# Antibody Fv mutations at the interface with a helix-turn-helix protein

Target, a helix-turn-helix domain-containing protein from Gammaproteobacteria: MSHDSPLPLRLRQARERKGLSQRRLGLNAGLDELSASPRINHYERGRHAPDYSTLSRLAWVLEVPVAFFYAGEDELADWLLLWQEVPQPVRQQTLAELRAHRDEE

Starting Fv, numbered sequentially along each chain: VH: DVQLQESGPGLVKPSQSLSLTCTVTGYSIEGVERWNWIRQFPGNKLEWMGYIFFVGDTYYNPSLKSRISITRDTSKNQFFLQLNSVTTEDTATYYCAIELNGLMYWGQGTLVTVSA VL: DIVLTQSPTIMSVSPGEKVTLTCSASSSEEPTRRYWYQQKPGSSPKVWIYSVSFPASGVPARFSGSGSGTSYSLTISSMEAEDAASYFCLQKTFQGETFGGGTKLELK

Modelled complex:
């Protein structure tokens, strides 16, 4: 395929940003005590992908949008983290500016 | 602007069930992560009662686990509290609250009195 | 289960004084989101500080948050009359939420 999923990298990045071990992350996301560490390790090594429900729980614990896990570019990943912190009026103004720029083309 | 409004009976008799509705208006709620019920007792102590996560899972305060049910109807932007077997100790102001973009938005609260 | 202890329960402060409100958690190993809420009489609680140290929109610059481990605090660099309110800490986990007992901040 023309691409590998960025999810393993992004999951590890988000976990390390929060200072969490793989075990602690899994426990906080509601994974069973015996499976928490090995499941997170498998996700970060690219052996298995979490389903959407599990990924959504991981995203909540890690304080990132689910889309962050699929950002192939570091700049997009950073944009997504910043975007979730931006108040709605600023988001709307930013979208309007981007649309206006596109329409000038 | 997101707005939340609690509705339901203000007076409930002991041993009956308390039922409240929260209606969310004014903004698209596509990004809502959690739909919460929180209550505030006389004397101002706050207690988180429970929430529904956006994928449908429910989580309840262990002190209420046997008596509480939270449900939602996303097509109407509503969610509901049912608290069974109430006593006078359940007299409180009940708030609904949603988590949206990492922030919690609260309703104005509704006083529910449990009295014979 | 996590218990959040707030001290002091009531604090009376003169205008211009520095105020520090403290919230202590019974466990330091719970990976959690930590918040402060302000509540004035007749109103619902409003988020004041989120993620330990970030003031919410519209919060005056005199408010700040800090802390790590089992302890975190809300600081007002110079007390003003409009800051008189009840302040609650909140700790969130995926499984639930816990409020502190509150500190009522009064102006002398």
């Amino acid at each position: 395929m023309s691409h590998d999923s960025p999810l393993p990298l992004r999951l590890r990045q988000a976990r390390e940003r929060k200072g969490l071990s793989q075990r602690r992350l899994g426990l906080n996301a509601g994974l069973d005590e015996l499976s928490a560490s090995p499941r997170i390790n498998h996700y970060e090594r690219g052996r298995h992908a979490p389903d959407y429900s599990t990924l959504s729980r991981l995203a909540w614990v890690l304080e990132v949008p689910v889309a962050f896990f699929y950002a192939g570019e570091d700049e997009l990943a950073d944009w997504l983290l910043l975007w979730q912190e931006v108040p709605q009026p600023v988001r709307q103004q930013t979208l309007a500016e981007l649309r206006a720029h596109r329409d000038e083309e | 602007d997101v707005q939340l409004q609690e509705s339901g009976p203000g007076l409930v008799k002991p041993s009956q069930s308390l039922s409240l509705t929260c209606t969310v208006t004014g903004y698209s709620i596509e990004g809502v992560e959690r739909w919460n019920w929180i209550r505030q007792f006389p004397g101002n102590k706050l207690e988180w009662m429970g929430y529904i996560f956006f994928v449908g899972d429910t989580y309840y305060n262990p002190s209420l686990k046997s008596r509480i049910s939270i449900t939602r109807d996303t097509s109407k932007n509503q969610f509901f509290l049912q608290l069974n077997s109430v006593t006078t100790e359940d007299t409180a102001t009940y708030y609904c609250a949603i988590e949206l973009n990492g922030l919690m938005y609260w309703g104005q609260g509704t006083l529910v009195t449990v009295s014979a | 289960d996590i218990v959040l202890t707030q001290s002091p329960t009531i604090m009376s402060v003169s205008p211009g004084e520095k105020v520090t409100l403290t919230c202590s958690a019974s466990s330091s190993e719970e990976p959690t989101r930590r918040y402060w809420y302000q509540q004035k009489p007749g109103s619902s609680p409003k988020v004041w500080i989120y993620s330990v140290s970030f003031p919410a929109s519209g919060v005056p610059a005199r408010f700040s948050g800090s802390g790590s481990g089992t302890s975190y605090s809300l600081t007002i660099s110079s007390m003003e009359a409009e800051d008189a309110a009840s302040y609650f800490c909140l700790q969130k986990t995926f499984q639930g939420e816990t409020f502190g007992g509150g500190t009522k901040l009064e102006l002398k």

All structures were computer models, and all effects on binding were predicted from them rather than measured.

## Loops around target Arg57 and Trp60

Heavy Arg34→Lys, in CDR-H1, was predicted to impair binding relative to the starting design, which served as the initial reference. The arginine had rested against target Trp60, whereas the lysine mutant could not be placed reliably on the target. Since both residues are positive, charge alone appeared insufficient. Arginine's longer reach or its flat guanidinium group, which suits an aromatic ring, may have mattered.

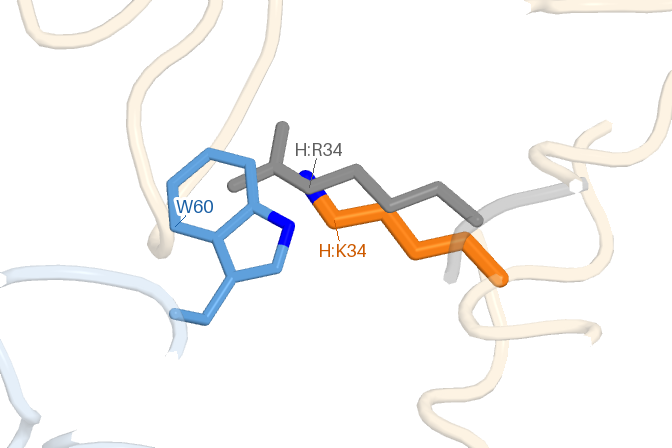
Heavy Arg34→Lys beside target Trp60, with the old side chain in gray, the new one in orange and the target in blue. Each close-up shows one of several predicted models, with close polar atoms joined by dashes; some don't hold up in repeat predictions, and the text doesn't count them.

Heavy Asn101→Phe/light Phe94→Ile was predicted to improve binding and became the reference. In CDR-H3, a hydrogen bond to target Arg91 gave way to packing of the phenyl ring against that residue. In CDR-L3, isoleucine kept the contacts with target Arg57 and Trp60 and added target Ala29. Heavy Asp57 also gained a hydrogen bond to target Ser53. A better nonpolar fit was plausible, but neither mutation was tested alone.

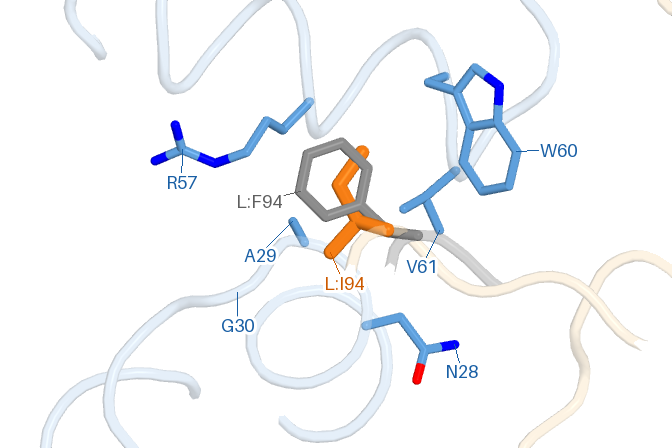
Light Phe94→Ile among target Asn28, Ala29, Gly30, Arg57, Trp60 and Val61.

For heavy Glu30→Thr/heavy Asp57→Glu, the prediction was improved binding, and both mutations were carried forward. Heavy position 30, in CDR-H1, had no stable contact before or after. In CDR-H2, glutamate made the same hydrogen bond to target Ser53 and salt bridge to target Arg57 as aspartate had. The contacts thus left the gain unexplained, although the longer acid may have reached its partners more easily.

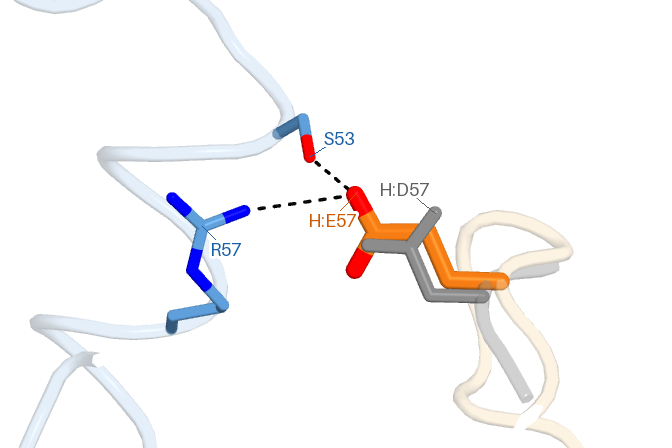
Heavy Asp57→Glu with target Ser53 and Arg57.

The mutant heavy Glu57→Gly/light Glu30→Tyr was predicted to impair binding severely and was discarded. It yielded no dependable bound structure. Glycine removed the carboxylate that had engaged target Ser53 and Arg57, while tyrosine put a bulky ring at a CDR-L1 position that had only grazed target Arg24 and Asn28. Loss of the heavy-chain acid was a likely cause, though the tyrosine could have contributed.

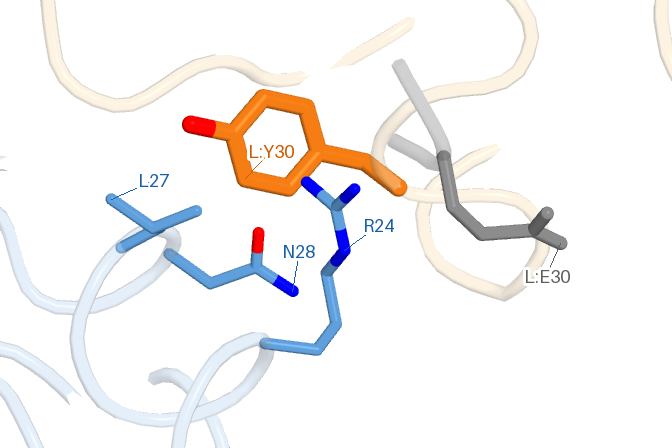
Light Glu30→Tyr, with the mutant superimposed on the reference pose, near target Arg24, Leu27 and Asn28.

## Contacts near target Glu63 and Arg24

Heavy Tyr27→His/light Ser51→Arg left predicted binding about the same, so the reference stood. In CDR-L2, arginine turned a marginal contact with target Glu63 into packing and a salt bridge, and light Glu29 gained a salt bridge to target Arg24. In CDR-H1, however, histidine lost the tyrosine's contact with target Gln88, and heavy Glu33 no longer lay against target Trp60. These gains and losses may have cancelled.

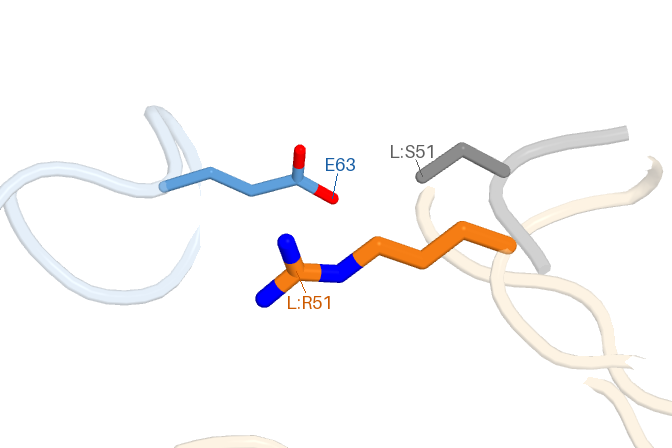
Light Ser51→Arg beside target Glu63.

With heavy Gly102→Lys/light Glu30→Asp, binding was predicted to improve, and this mutant became the reference. The CDR-H3 glycine had made no lasting contact, but lysine lay against target Glu63 and formed salt bridges with it and target Glu85. Light position 30 remained at the fringe of target Arg24 and Asn28. Placing a positive charge near the target's acids was the likelier source of the gain, though it was not isolated.

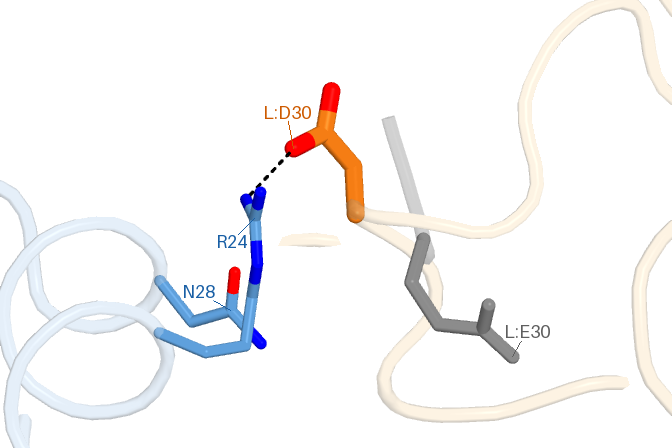
Light Glu30→Asp near target Arg24 and Asn28.

Light Glu29→Leu/light Asp30→Asn had little predicted effect on binding and was not retained. Leucine gave up the packing and salt bridge with target Arg24 and merely brushed target Arg24, Leu27 and Asn28, while asparagine stayed peripheral. Light Thr32 also lost its contacts with target Trp60 and Val61. The negative charge on this stretch of CDR-L1 seemed dispensable, perhaps because water competes for salt bridges at the edge of an interface.

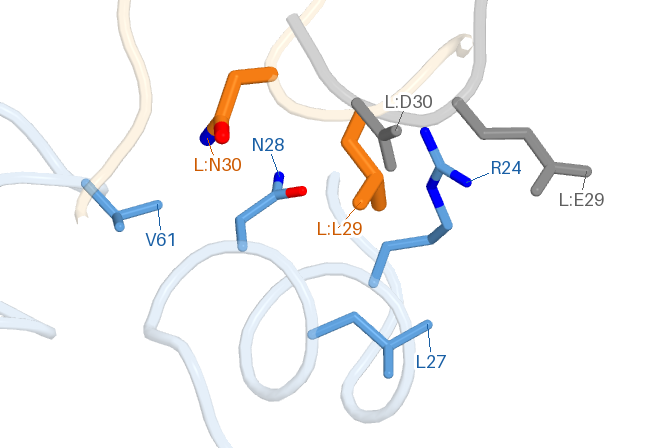
Light Glu29→Leu/light Asp30→Asn with target Arg24, Leu27, Asn28 and Val61.

## The target helix from Tyr52 to Val61 and its flanks

Heavy Tyr27→Val/heavy Phe53→Tyr/light Thr32→Val was predicted to impair binding greatly and was dropped. Heavy Val27 made no stable contact in place of the one with target Gln88, and heavy Glu33 lost its packing against target Trp60. Light Val32 kept the threonine's contacts. In CDR-H2, heavy Tyr53 still lay over target Ser56, Arg57 and Trp60 and added a hydrogen bond to the Ser56 backbone. Burying a hydroxyl may have cost more than that bond returned, but the contacts did not clearly explain so large a loss.

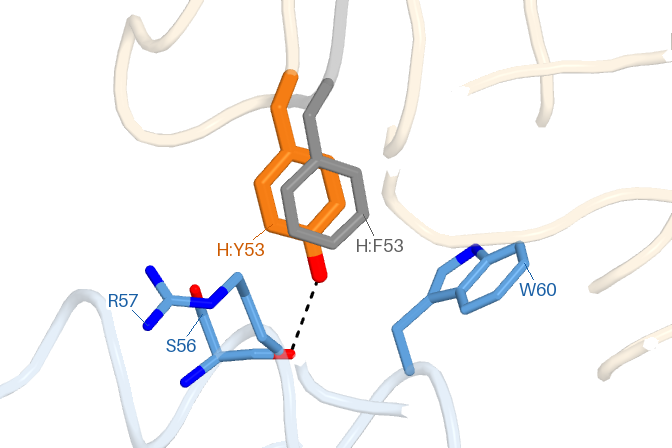
Heavy Phe53→Tyr against target Ser56, Arg57 and Trp60.

After light Arg33→Asn/light Ser51→Asn, predicted binding was essentially unchanged, and the reference was kept. The CDR-L1 arginine had packed against target Trp60 and Glu63, with a hydrogen bond to the Trp60 backbone and a salt bridge to Glu63. Asparagine only skimmed these residues and target Lys18, and light Thr32 lost its packing against target Trp60 and Val61. A new hydrogen bond from light Asn51 to target Glu63 may have partly compensated.

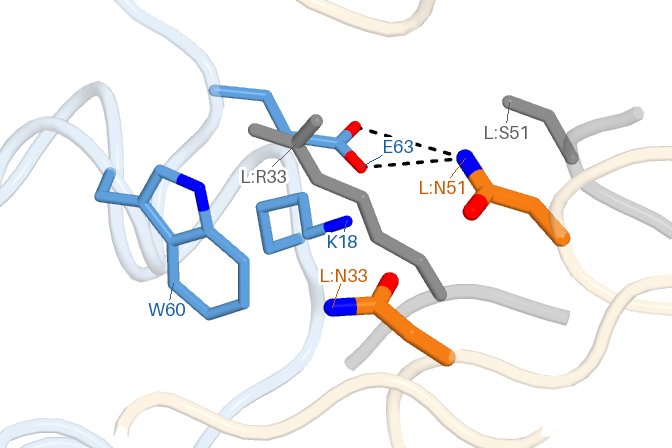
Light Arg33→Asn/light Ser51→Asn with target Lys18, Trp60 and Glu63.

Heavy Tyr59→Asn/light Thr32→Asp was predicted neither to improve nor to impair binding appreciably and was not adopted. Heavy position 59, in CDR-H2, lost only a glancing contact with target Arg57. Light Thr32 had sat against target Asn28, Trp60 and Val61, whereas aspartate just reached target Lys18, in keeping with a carboxylate's poor match to nonpolar surfaces. Light Asp30 gained packing against target Asn28, possibly offsetting the loss.

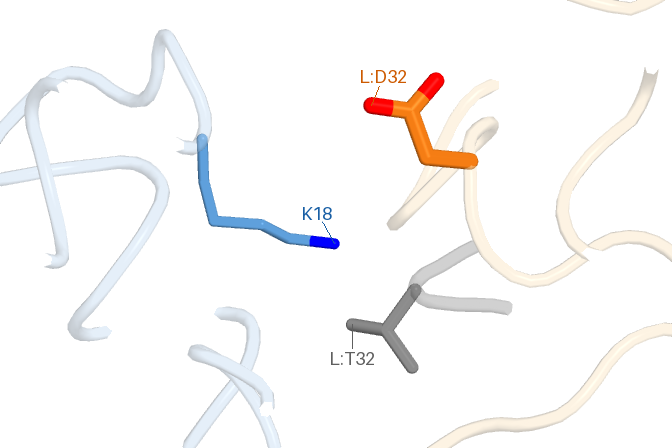
Light Thr32→Asp near target Lys18, with the reference Fv superimposed on the mutant's pose.

Heavy Arg34→Leu was predicted to impair binding, so arginine stayed. Leucine still packed against target Trp60, and no lost contact accounted for the result. Taken with the earlier lysine mutant, this suggested that neither a positive charge nor a hydrophobic contact alone could replace arginine here.

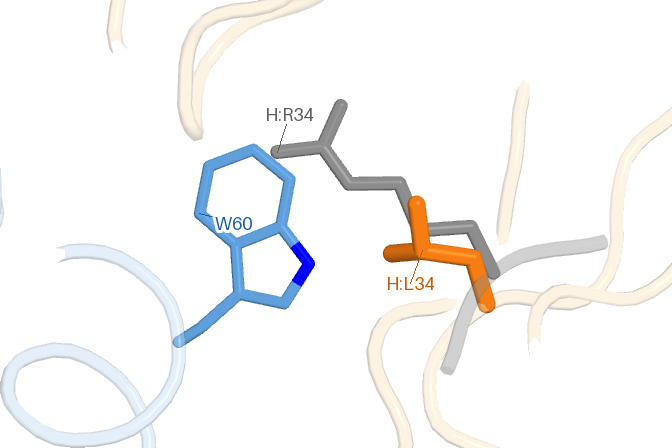
Heavy Arg34→Leu beside target Trp60.

For heavy Glu57→Trp, a large impairment of binding was predicted, and the reference remained. The indole lay against target Ser53 and Arg57 but reproduced neither the hydrogen bond nor the salt bridge, and light Thr32 lost its contact with target Trp60. As a single mutation, it gave the clearest indication that this polar patch favored an acid over aromatic bulk.

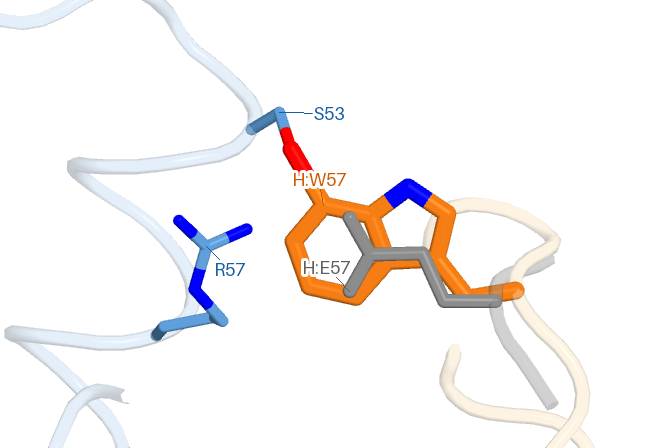
Heavy Glu57→Trp with target Ser53 and Arg57.

The combination heavy Tyr27→Leu/heavy Val55→Ser/light Thr32→Leu was predicted to improve binding and became the reference. Each position kept its partners: heavy Leu27 met target Gln88, heavy Ser55 in CDR-H2 met target Tyr52, and light Leu32 met target Asn28, Trp60 and Val61. Leucine may have filled that last, largely nonpolar site better than threonine, but the unchanged contacts singled out no mutation.

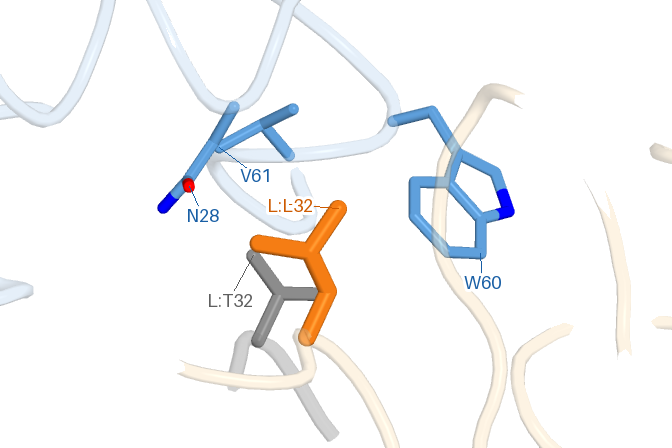
Light Thr32→Leu against target Asn28, Trp60 and Val61.

## The target Arg91 flank and the central helix

Heavy Ile29→Ser was predicted to improve binding and was carried into the reference. The CDR-H1 isoleucine had no stable target contact, and serine only grazed target Arg91. Heavy Phe101, however, shifted its packing from target Glu85 to target Arg91. The benefit was therefore probably indirect, with the smaller residue letting the neighboring loops settle differently.

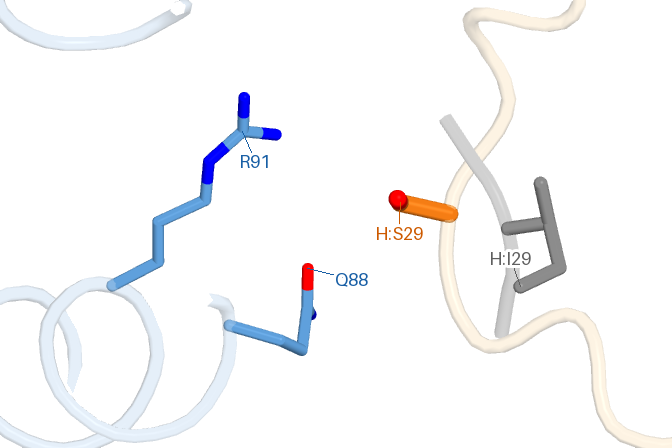
Heavy Ile29→Ser near target Gln88 and Arg91.

With heavy Phe53→Leu/light Leu32→Ile/light Lys92→Arg, binding was predicted to be strongly impaired, and the mutant was set aside. Both light-chain positions kept their partners, including target Trp60 for position 92 in CDR-L3. Heavy Leu53, by contrast, lost the ring's contacts with target Ser56, Arg57 and Trp60. Heavy Phe54 also came away from target Ser56 and Val66, and heavy Ser55 from target Tyr52, although heavy Lys102 gained a salt bridge to target Glu85. The pattern suggested, without proving, that heavy Phe53 anchored CDR-H2.

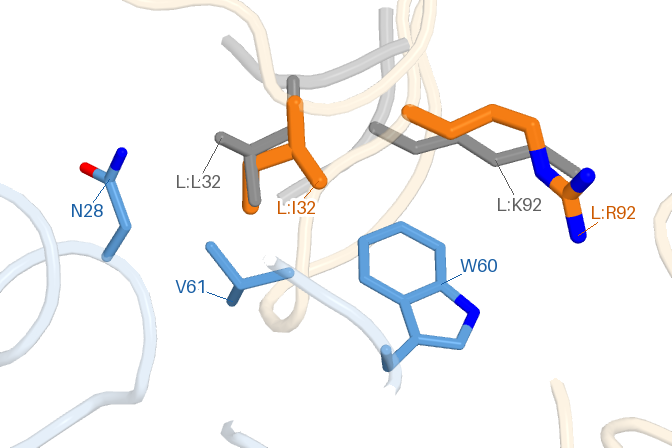
Light Leu32→Ile/light Lys92→Arg with target Asn28, Trp60 and Val61.

Heavy Phe54→Tyr/heavy Phe101→Ile/light Thr93→Val was predicted to impair binding severely, leaving the reference in place. Heavy Tyr54 kept its packing against target Ser56 and Val66 and added a hydrogen bond to the Ser56 backbone. Heavy Ile101 retained target Gln84 but lost target Arg91, while light position 93 in CDR-L3 stayed marginal to target Trp60.

Elsewhere, the hydrogen bonds from heavy Ser28 to target Gln88 and from heavy Glu99 to target Trp60 disappeared. Heavy Lys102 exchanged packing against target Glu63 for a salt bridge to target Glu85. Removing the CDR-H3 ring or adding the CDR-H2 hydroxyl could each have disturbed the fit.

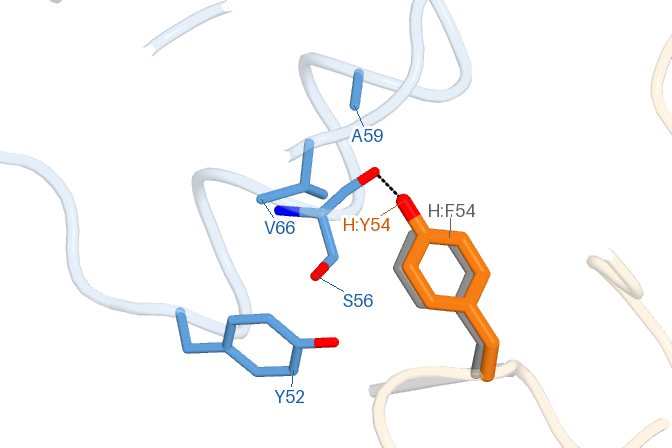
Heavy Phe54→Tyr among target Tyr52, Ser56, Ala59 and Val66.

For heavy Glu57→Asp/heavy Glu99→Met/light Leu32→Ile, the prediction was greatly impaired binding, and the mutations were not kept. No reliable complex emerged, so the new contacts were unknown. Methionine removed the CDR-H3 carboxylate at a position that had hydrogen-bonded to target Trp60, and aspartate shortened the acid facing target Arg57. Isoleucine changed the branching next to target Asn28, Trp60 and Val61. Because earlier references had accommodated heavy Asp57, it seemed unlikely to be the sole cause.

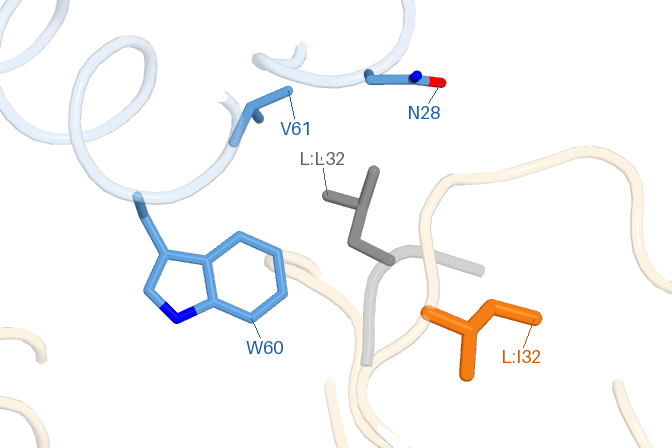
Light Leu32→Ile with target Asn28, Trp60 and Val61.

## The whole interface

The best design was the reference established by heavy Ile29→Ser. Its heavy chain carried Tyr27→Leu/Ile29→Ser/Glu30→Thr/Val55→Ser/Asp57→Glu/Asn101→Phe/Gly102→Lys, and its light chain carried Glu30→Asp/Thr32→Leu/Phe94→Ile. It was predicted to bind far better than the starting Fv, and its interface was modelled with confidence.

Final Fv: VH: DVQLQESGPGLVKPSQSLSLTCTVTGLSSTGVERWNWIRQFPGNKLEWMGYIFFSGETYYNPSLKSRISITRDTSKNQFFLQLNSVTTEDTATYYCAIELFKLMYWGQGTLVTVSA VL: DIVLTQSPTIMSVSPGEKVTLTCSASSSEDPLRRYWYQQKPGSSPKVWIYSVSFPASGVPARFSGSGSGTSYSLTISSMEAEDAASYFCLQKTIQGETFGGGTKLELK

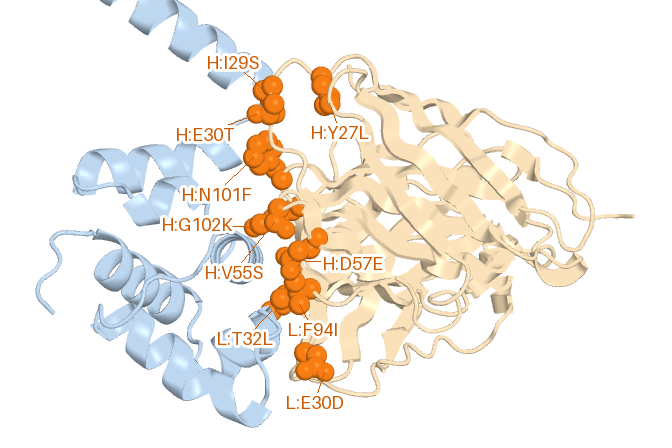
The final complex, with the target in pale blue, the Fv in pale orange and the side chains that differ from the start as orange spheres.

The predictions favored a binder that surrounded target Trp60. Heavy Glu33, Arg34 and Phe53 and light Leu32, Arg33, Lys92 and Ile94 packed around it, and heavy Glu99 supplied a hydrogen bond. Around this center, the favored designs matched the target's charges, with glutamate at heavy 57 for target Arg57 and lysine at heavy 102 for target Glu63. They also had phenylalanine at heavy 54 for target Ser56 and Val66, phenylalanine at heavy 101 for target Gln84 and Arg91, and a small serine at heavy 29.

The clearest changes to avoid were lysine or leucine at heavy 34 and loss of the acid at heavy 57. Replacements of heavy Phe53, Phe54, Glu99 or Phe101, and valine or isoleucine at light 32, were also disfavored, but were seen only alongside other mutations. Light positions 29, 33 and 51 tolerated the substitutions tried, and an added hydrogen bond or salt bridge did not by itself ensure better predicted binding.